The target was dynein light chain from Cryptococcus.

Target sequence: MDLQGRSPSPEQQGVKFPRFGPDGQPLKAVIKNVDMSEEMQQKAVETVFESFDRYDQEKDMAMYVKKQFDRLYGTTWHCVVGKNFGSFVTHESKNFIYFYLGRVAILLWKTT

Starting nanobody, numbered sequentially like the target: EVQLVESGGGLVQAGGSLRLSCAASGSTLSGHIVRWYRQAPGKQRELVASILRFGFLAYVDSVKGRFTISRDNAENTLYLQMNSLKPEDTAVYYCWDSGGGSFDYGYWGQGTQVTVSS

Structure prediction before any mutation:
Amino acid sequence: MDLQGRSPSPEQQGVKFPRFGPDGQPLKAVIKNVDMSEEMQQKAVETVFESFDRYDQEKDMAMYVKKQFDRLYGTTWHCVVGKNFGSFVTHESKNFIYFYLGRVAILLWKTT
Amino acid sequence: EVQLVESGGGLVQAGGSLRLSCAASGSTLSGHIVRWYRQAPGKQRELVASILRFGFLAYVDSVKGRFTISRDNAENTLYLQMNSLKPEDTAVYYCWDSGGGSFDYGYWGQGTQVTVSS
Repeated sequence: MDLQGRSPSPEQQGVKFPRFGPDGQPLKAVIKNVDMSEEMQQKAVETVFESFDRYDQEKDMAMYVKKQFDRLYGTTWHCVVGKNFGSFVTHESKNFIYFYLGRVAILLWKTT
Repeated sequence: EVQLVESGGGLVQAGGSLRLSCAASGSTLSGHIVRWYRQAPGKQRELVASILRFGFLAYVDSVKGRFTISRDNAENTLYLQMNSLKPEDTAVYYCWDSGGGSFDYGYWGQGTQVTVSS
């Protein structure tokens, strides 16, 4: 139990997190632009869903996703999570994805 | 003071239905990550269903298609509709609220017993 009277959640053994939109219908990532292997794309989507299960703020979600990708694929990754932004970035070949989960946009890319 | 009070548990025959409620005070559930967990005797407490940030829903595979998590923001109440209940669903069910805080920490309700007889 932490100082605010909260206590940790148990680890979910063998549990998968099938995800659905707020209407209860299956939710799929909508890829808008990509230069990334299928395996990495799947990992990006899963990592973003993990961030939605852990954090209430977009900046913390972006930080989580960036740090996981740095760990898995080497530095340096960058991430933006939000609903209304423009972007223009230069990225390393095979290390860029821009996608939507519902109305939430995710930009994830690597530089040197 | 945050309080989460579960209700709606009880004894039900296999194949039956129950609706659990979790009334919250001292915490506004809207915009929070909220979850139902359950704990069977001798087992660890396990996640059952969650409302994630932005209102996405997640379910453990064993309850998908049978259970529905929902939240009434006006009543500040979290629900779990449980259909097609099985003896394996027998457990104490707990409501959980992130409180707008860090991952894997939150406020717990006292629990409500669900018993499904064969």

Every structure and every effect on binding described here was a computational prediction, not a measurement.

The first trial put tryptophan in place of Gly55 and tyrosine in place of Leu57, both in the nanobody's CDR2 loop. The glycine had grazed the target's Gly21 and Pro22, and the leucine had made a backbone hydrogen bond with its Phe20. The pair came out behind in the prediction. The tryptophan reached Pro22 and the bond survived, but the nanobody's Leu52 lost the target's Phe52 and Asp53, so added bulk may have unsettled the loop.

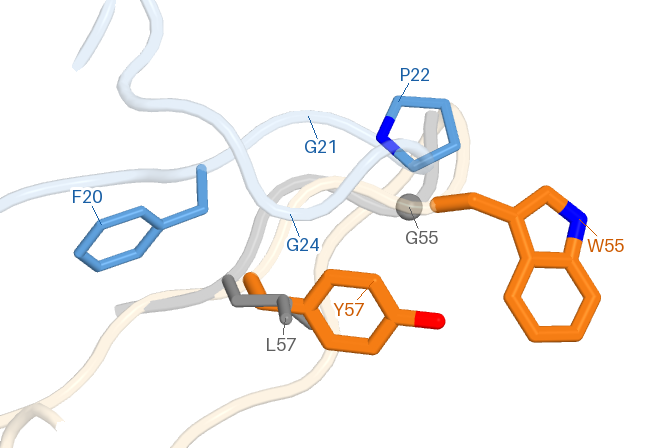
Tryptophan 55 and tyrosine 57 near the target's Phe20 and Pro22, with old side chains gray, new ones orange and target residues blue. Each close-up shows one of several predicted models, with close polar atoms joined by dashes; the text goes by what most predictions agree on, which may be fewer bonds.

The second trial tried serine in place of Gly55, beside the target's Pro22, and leucine in place of Trp96, a CDR3 residue that brushed the target's Ser9. This design ranked far lower, and the model could not place it reliably. Either change could have been responsible.

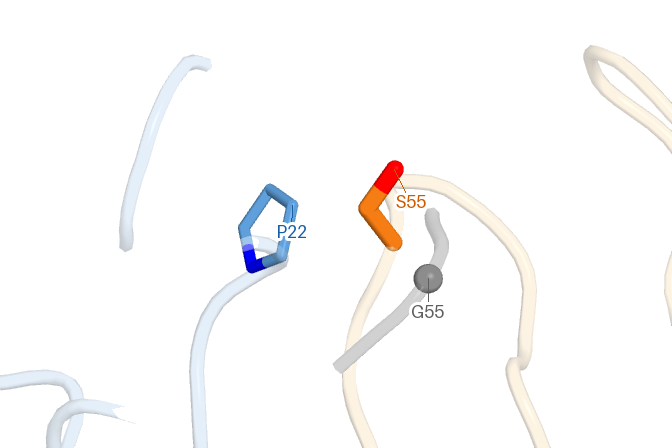
Serine at nanobody position 55, with the target's Pro22.

Next came phenylalanine in place of Leu52, which rested on the target's Phe52 and Asp53, and valine in place of Gly101, at the fringe of its Arg6 and Asp56. By the model, this nanobody was much less likely to bind. No dependable pose emerged, so crowding by either larger side chain remained a guess.

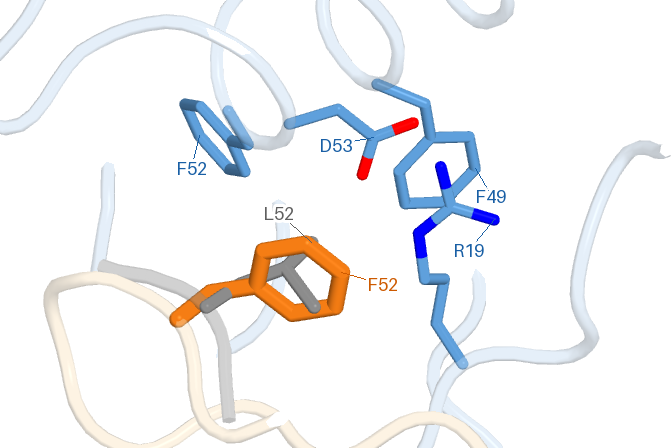
Phenylalanine at nanobody position 52, with the target's Arg19, Phe52 and Asp53.

The fourth trial, in CDR3, placed asparagine in place of Gly100, whose backbone bonded to the target's Asp56, and proline in place of neighboring Gly101. The design ranked lower, and its position on the target was uncertain. Glycines allow turns that other residues resist, and this loop may have needed that freedom.

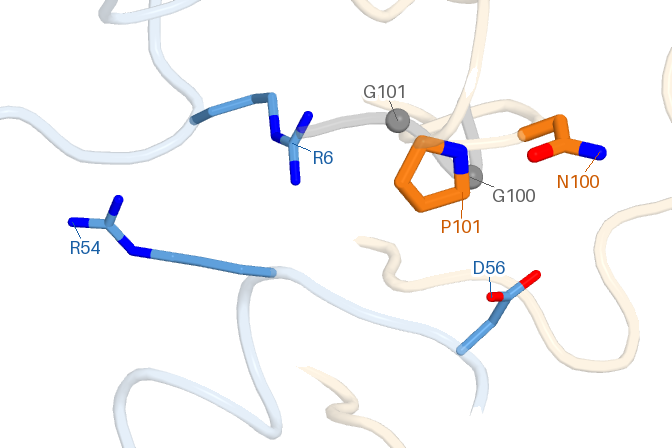
Asparagine 100 and proline 101, with the target's Arg6, Arg54 and Asp56.

Back in CDR2 came alanine in place of Arg53 and tyrosine in place of Phe54. The arginine had contacted the target's Phe52, Asp56 and Met61, while the phenylalanine sat among its Phe52, Glu58, Met61, Lys83 and Val104. The modelled interaction got stronger, and this became the current lead. The alanine kept a backbone bond to the target's Phe52 and packed against it, while the tyrosine retained the ring's contacts and added a hydrogen bond to Glu58. A snugger fit or the new bond might have helped, but this trial could not separate them.

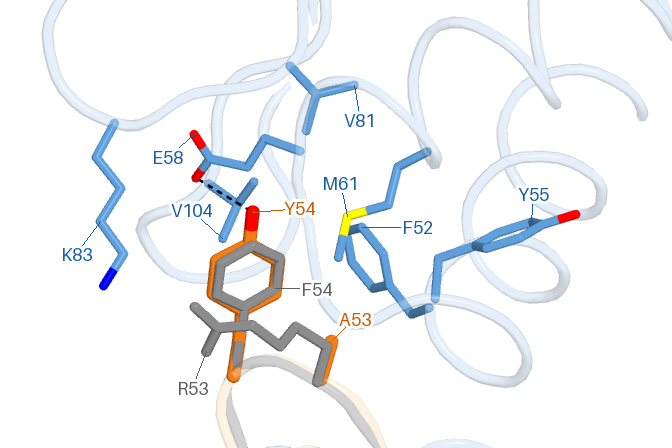
Alanine 53 and tyrosine 54, with the target's Phe52, Glu58, Met61, Lys83 and Val104.

The sixth trial tested serine in place of Leu57, the backbone partner of the target's Phe20. The change was computed to be unfavorable. That bond remained, and although some contacts formed elsewhere, the nanobody's Lys64 lost Phe20 and its Tyr107 lost the target's Gly5. Leucine may have supported the local structure, though the contacts gave no clear explanation.

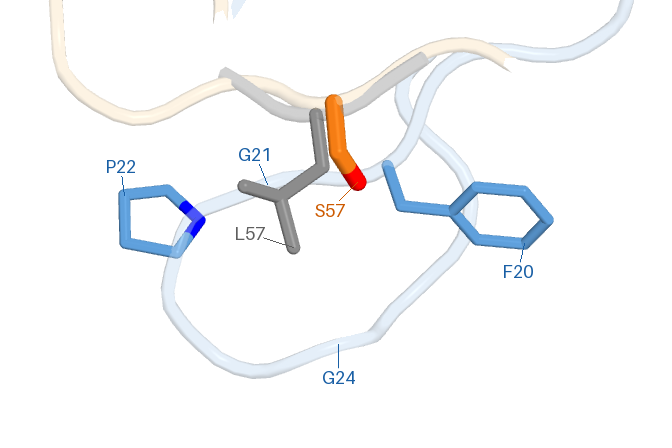
Serine at nanobody position 57, with the target's Phe20, Gly21 and Pro22.

Then came arginine in place of Leu52, against the target's Phe52 and Asp53, and asparagine in place of Gly106, a CDR3 backbone partner of its Ser7. The result fell far behind in the prediction. The arginine formed a salt bridge with Asp53, but left Phe52 and approached the target's like-charged Arg19. The asparagine bonded to the target's Arg6, while backbone bonds to its Ser7 and Ser9 disappeared. Repulsion, lost backbone pairing or both could have outweighed the salt bridge.

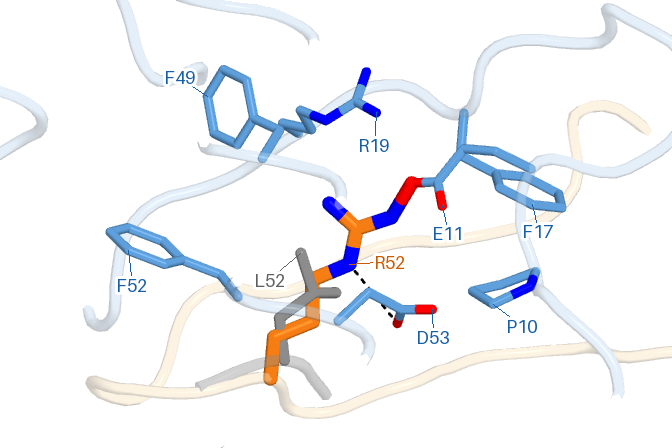
Arginine at nanobody position 52, with the target's Arg19, Phe52 and Asp53.

The eighth trial used isoleucine in place of Leu52, at that same spot on the target's Phe52 and Asp53. It ranked higher and became the current lead. Isoleucine kept both contacts, and the nanobody's Arg35 actually lost its salt bridge to Asp53. The contacts did not explain the gain; perhaps the earlier branch in the side chain fitted better.

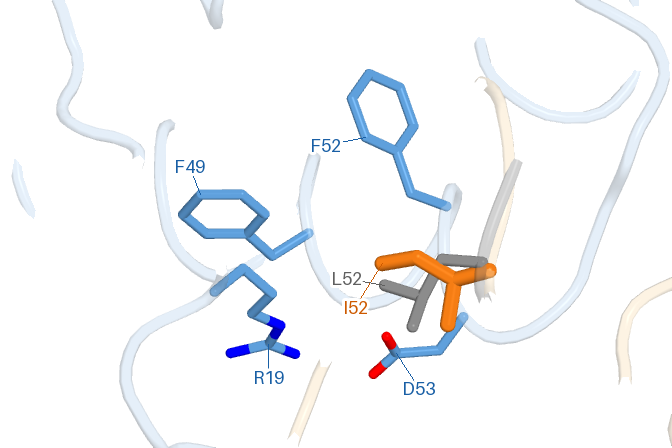
Isoleucine at nanobody position 52, with the target's Arg19, Phe52 and Asp53.

The ninth trial combined leucine in place of Ile33, in CDR1, with histidine in place of Phe103, in CDR3. The isoleucine by then only skimmed the target's Phe52, Asp53 and Tyr55, and the phenylalanine lay on its Arg54 and Tyr55. The design came out ahead in the prediction, and both changes joined the current lead. Leucine packed against the target's Arg54, Tyr55 and Asp56. Histidine hydrogen-bonded to Arg54, with backbone bonds to that residue and Ser9, which the nanobody's Trp96 also engaged. Closer packing and a polar ring both plausibly suited this patch, but neither was tested alone.

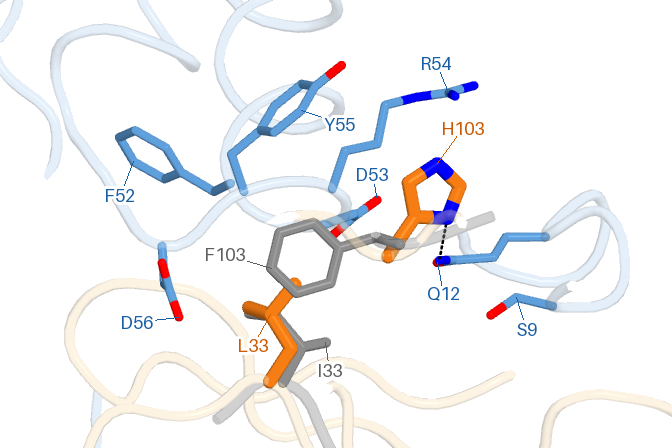
Leucine 33 and histidine 103, with the target's Ser9, Arg54, Tyr55 and Asp56.

The tenth trial brought tryptophan in place of Ile52, which touched the target's Arg19, Phe52 and Asp53, and threonine in place of Asp104, a backbone partner of its Ser9. The modelled interaction got much weaker. Threonine preserved its bond, but the pose shifted: tryptophan lay on the target's Lys16, Phe17 and Pro18, and the nanobody's Leu33 lost its packing. The large ring was the likelier cause, though it was not isolated.

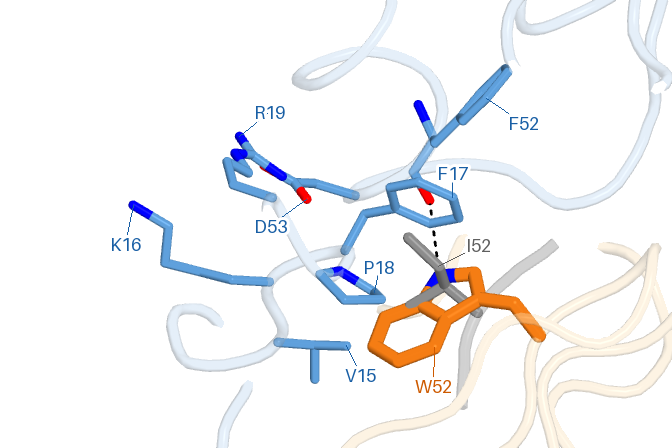
Tryptophan at nanobody position 52, with the target's Lys16, Phe17, Pro18 and Phe52.

The next trial restored phenylalanine in place of Tyr54, whose hydroxyl bonded to the target's Glu58. The ranking hardly moved, and tyrosine stayed. The bond vanished while the ring kept its packing partners. The hydroxyl therefore seemed dispensable, hinting that alanine had supplied the gain in the fifth trial.

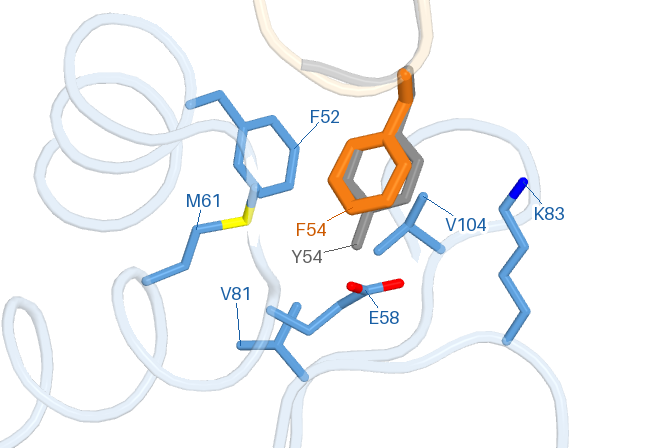
Phenylalanine at nanobody position 54, with the target's Phe52, Glu58 and Met61.

The twelfth trial paired isoleucine in place of Ala53, which sat on the target's Phe52, with leucine in place of Gly55, near its Pro22. Together they were computed to be strongly unfavorable. Isoleucine reached the target's Glu58 and Met61 but lost the backbone bond to Phe52, while leucine made little contact. Either might have distorted the CDR2 turn.

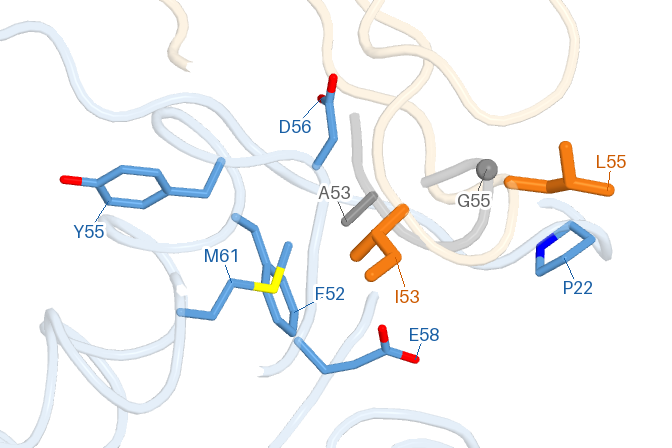
Isoleucine 53 and leucine 55, with the target's Pro22, Phe52, Glu58 and Met61.

Further along CDR2 came tyrosine in place of Phe56, which packed against the target's Pro22, Leu27 and Phe52. The prediction was essentially level, so phenylalanine remained. Tyrosine kept those contacts and bonded to the backbone of the target's Leu101. Burying a hydroxyl costs it contact with water, which may have cancelled the benefit.

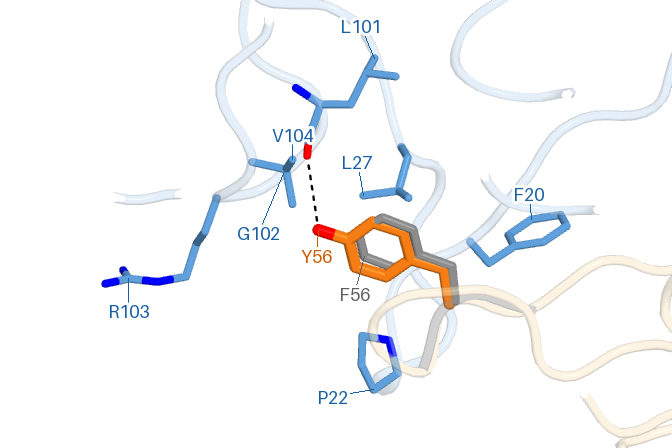
Tyrosine at nanobody position 56, with the target's Pro22, Leu27 and Leu101.

The fourteenth trial made a single change, isoleucine in place of Gly55, at the edge of the target's Pro22. The model judged it far less likely to bind and found no convincing pose. Every design replacing this glycine had fallen behind, and here the change stood alone. The turn probably needed a backbone shape that glycine adopts most easily.

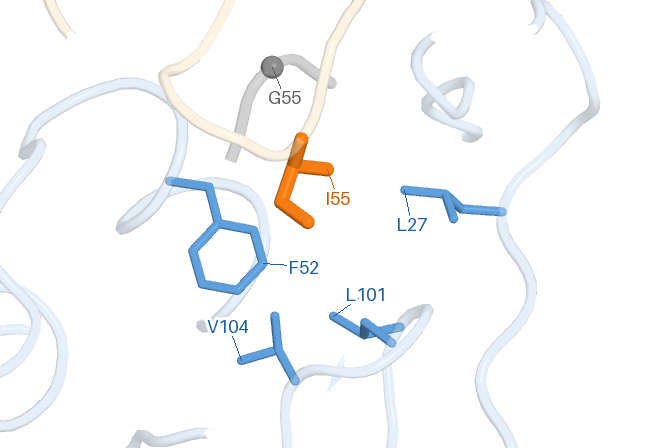
Isoleucine at nanobody position 55, laid onto the earlier design's pose, with the target's Leu27, Phe52, Leu101 and Val104.

In CDR3, the next trial put leucine in place of Tyr105, which lay along the target's Ser7 and Pro8. The modelled interaction was about as strong as before, and the current lead stood. Leucine covered those residues and also touched the target's Asp2 and Arg6, suggesting that an aromatic ring was unnecessary here.

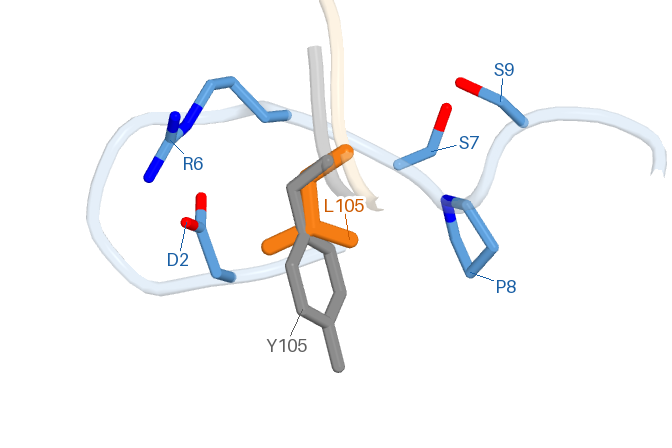
Leucine at nanobody position 105, with the target's Asp2, Arg6, Ser7 and Pro8.

The sixteenth trial tried leucine in place of Tyr54, nestled among the target's Phe52, Glu58, Met61, Lys83 and Val104. It ranked far lower. Leucine held only Phe52 and Val104. Since phenylalanine had served as well as tyrosine, this pocket apparently needed the reach and flat face of a ring.

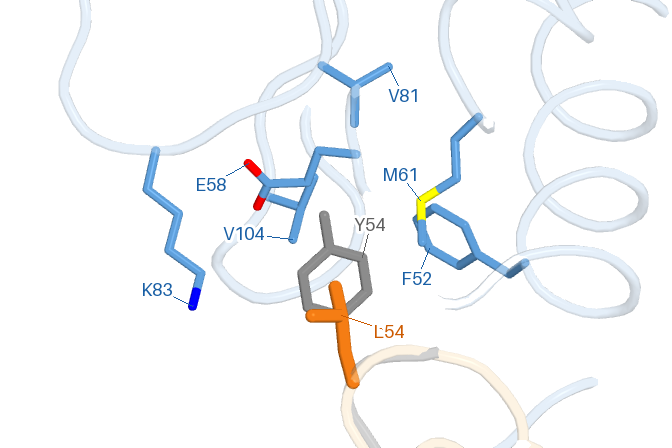
Leucine at nanobody position 54, with the target's Phe52, Glu58, Met61, Lys83 and Val104.

The seventeenth trial introduced tyrosine in place of His32, a CDR1 residue in faint contact with the target's Asp56. It came out far behind in the prediction. Tyrosine gained no real contact, while the nanobody's Leu33, Leu47 and Trp96 lost packing against the target's Asp56, Gln12 and Ser9, respectively. The effect may have been indirect, through the seating of the loops.

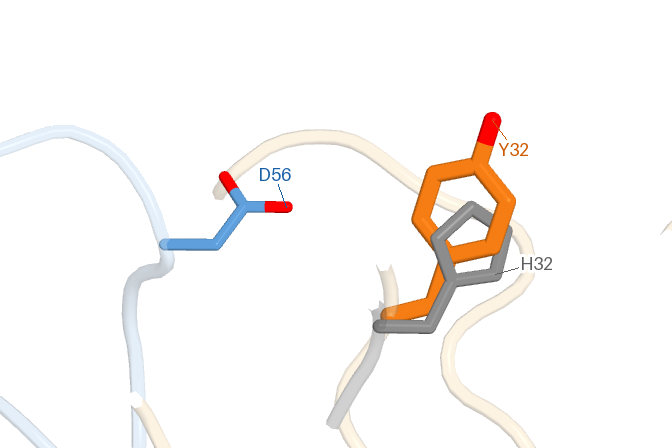
Tyrosine at nanobody position 32, with the target's Asp56.

The best design overall was the one from the ninth trial, carrying Leu33, Ile52, Ala53, Tyr54 and His103. It ranked far above the start, with a confidently predicted interface.

Its sequence: EVQLVESGGGLVQAGGSLRLSCAASGSTLSGHLVRWYRQAPGKQRELVASIIAYGFLAYVDSVKGRFTISRDNAENTLYLQMNSLKPEDTAVYYCWDSGGGSHDYGYWGQGTQVTVSS

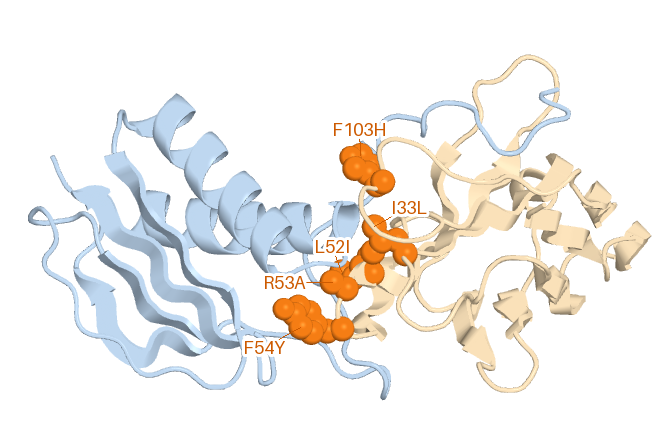
The final complex, with the target pale blue, the nanobody pale orange and side chains that differ from the start as orange spheres.

The predictions favored a CDR2 fitted closely around the target's Phe52. That meant a branched, nonpolar isoleucine at nanobody position 52, a small alanine at 53, an aromatic ring at 54, glycine at 55 and leucine at 57. Either phenylalanine or tyrosine served at 54 and 56, with no evident reward for the extra hydrogen bonds.

Around the target's Arg54 to Asp56, they favored leucine at nanobody position 33 together with histidine at 103. CDR3 also followed the target's Ser7 to Ser9, with backbone bonds from positions 103 and 104 and either tyrosine or leucine at 105.

The predictions argued against losing the ring at 54, replacing Gly55, or using serine at 57 or tyrosine at 32. Less certainly, because those changes came in pairs, they disfavored bulk or positive charge at 52 and replacing the glycines of CDR3.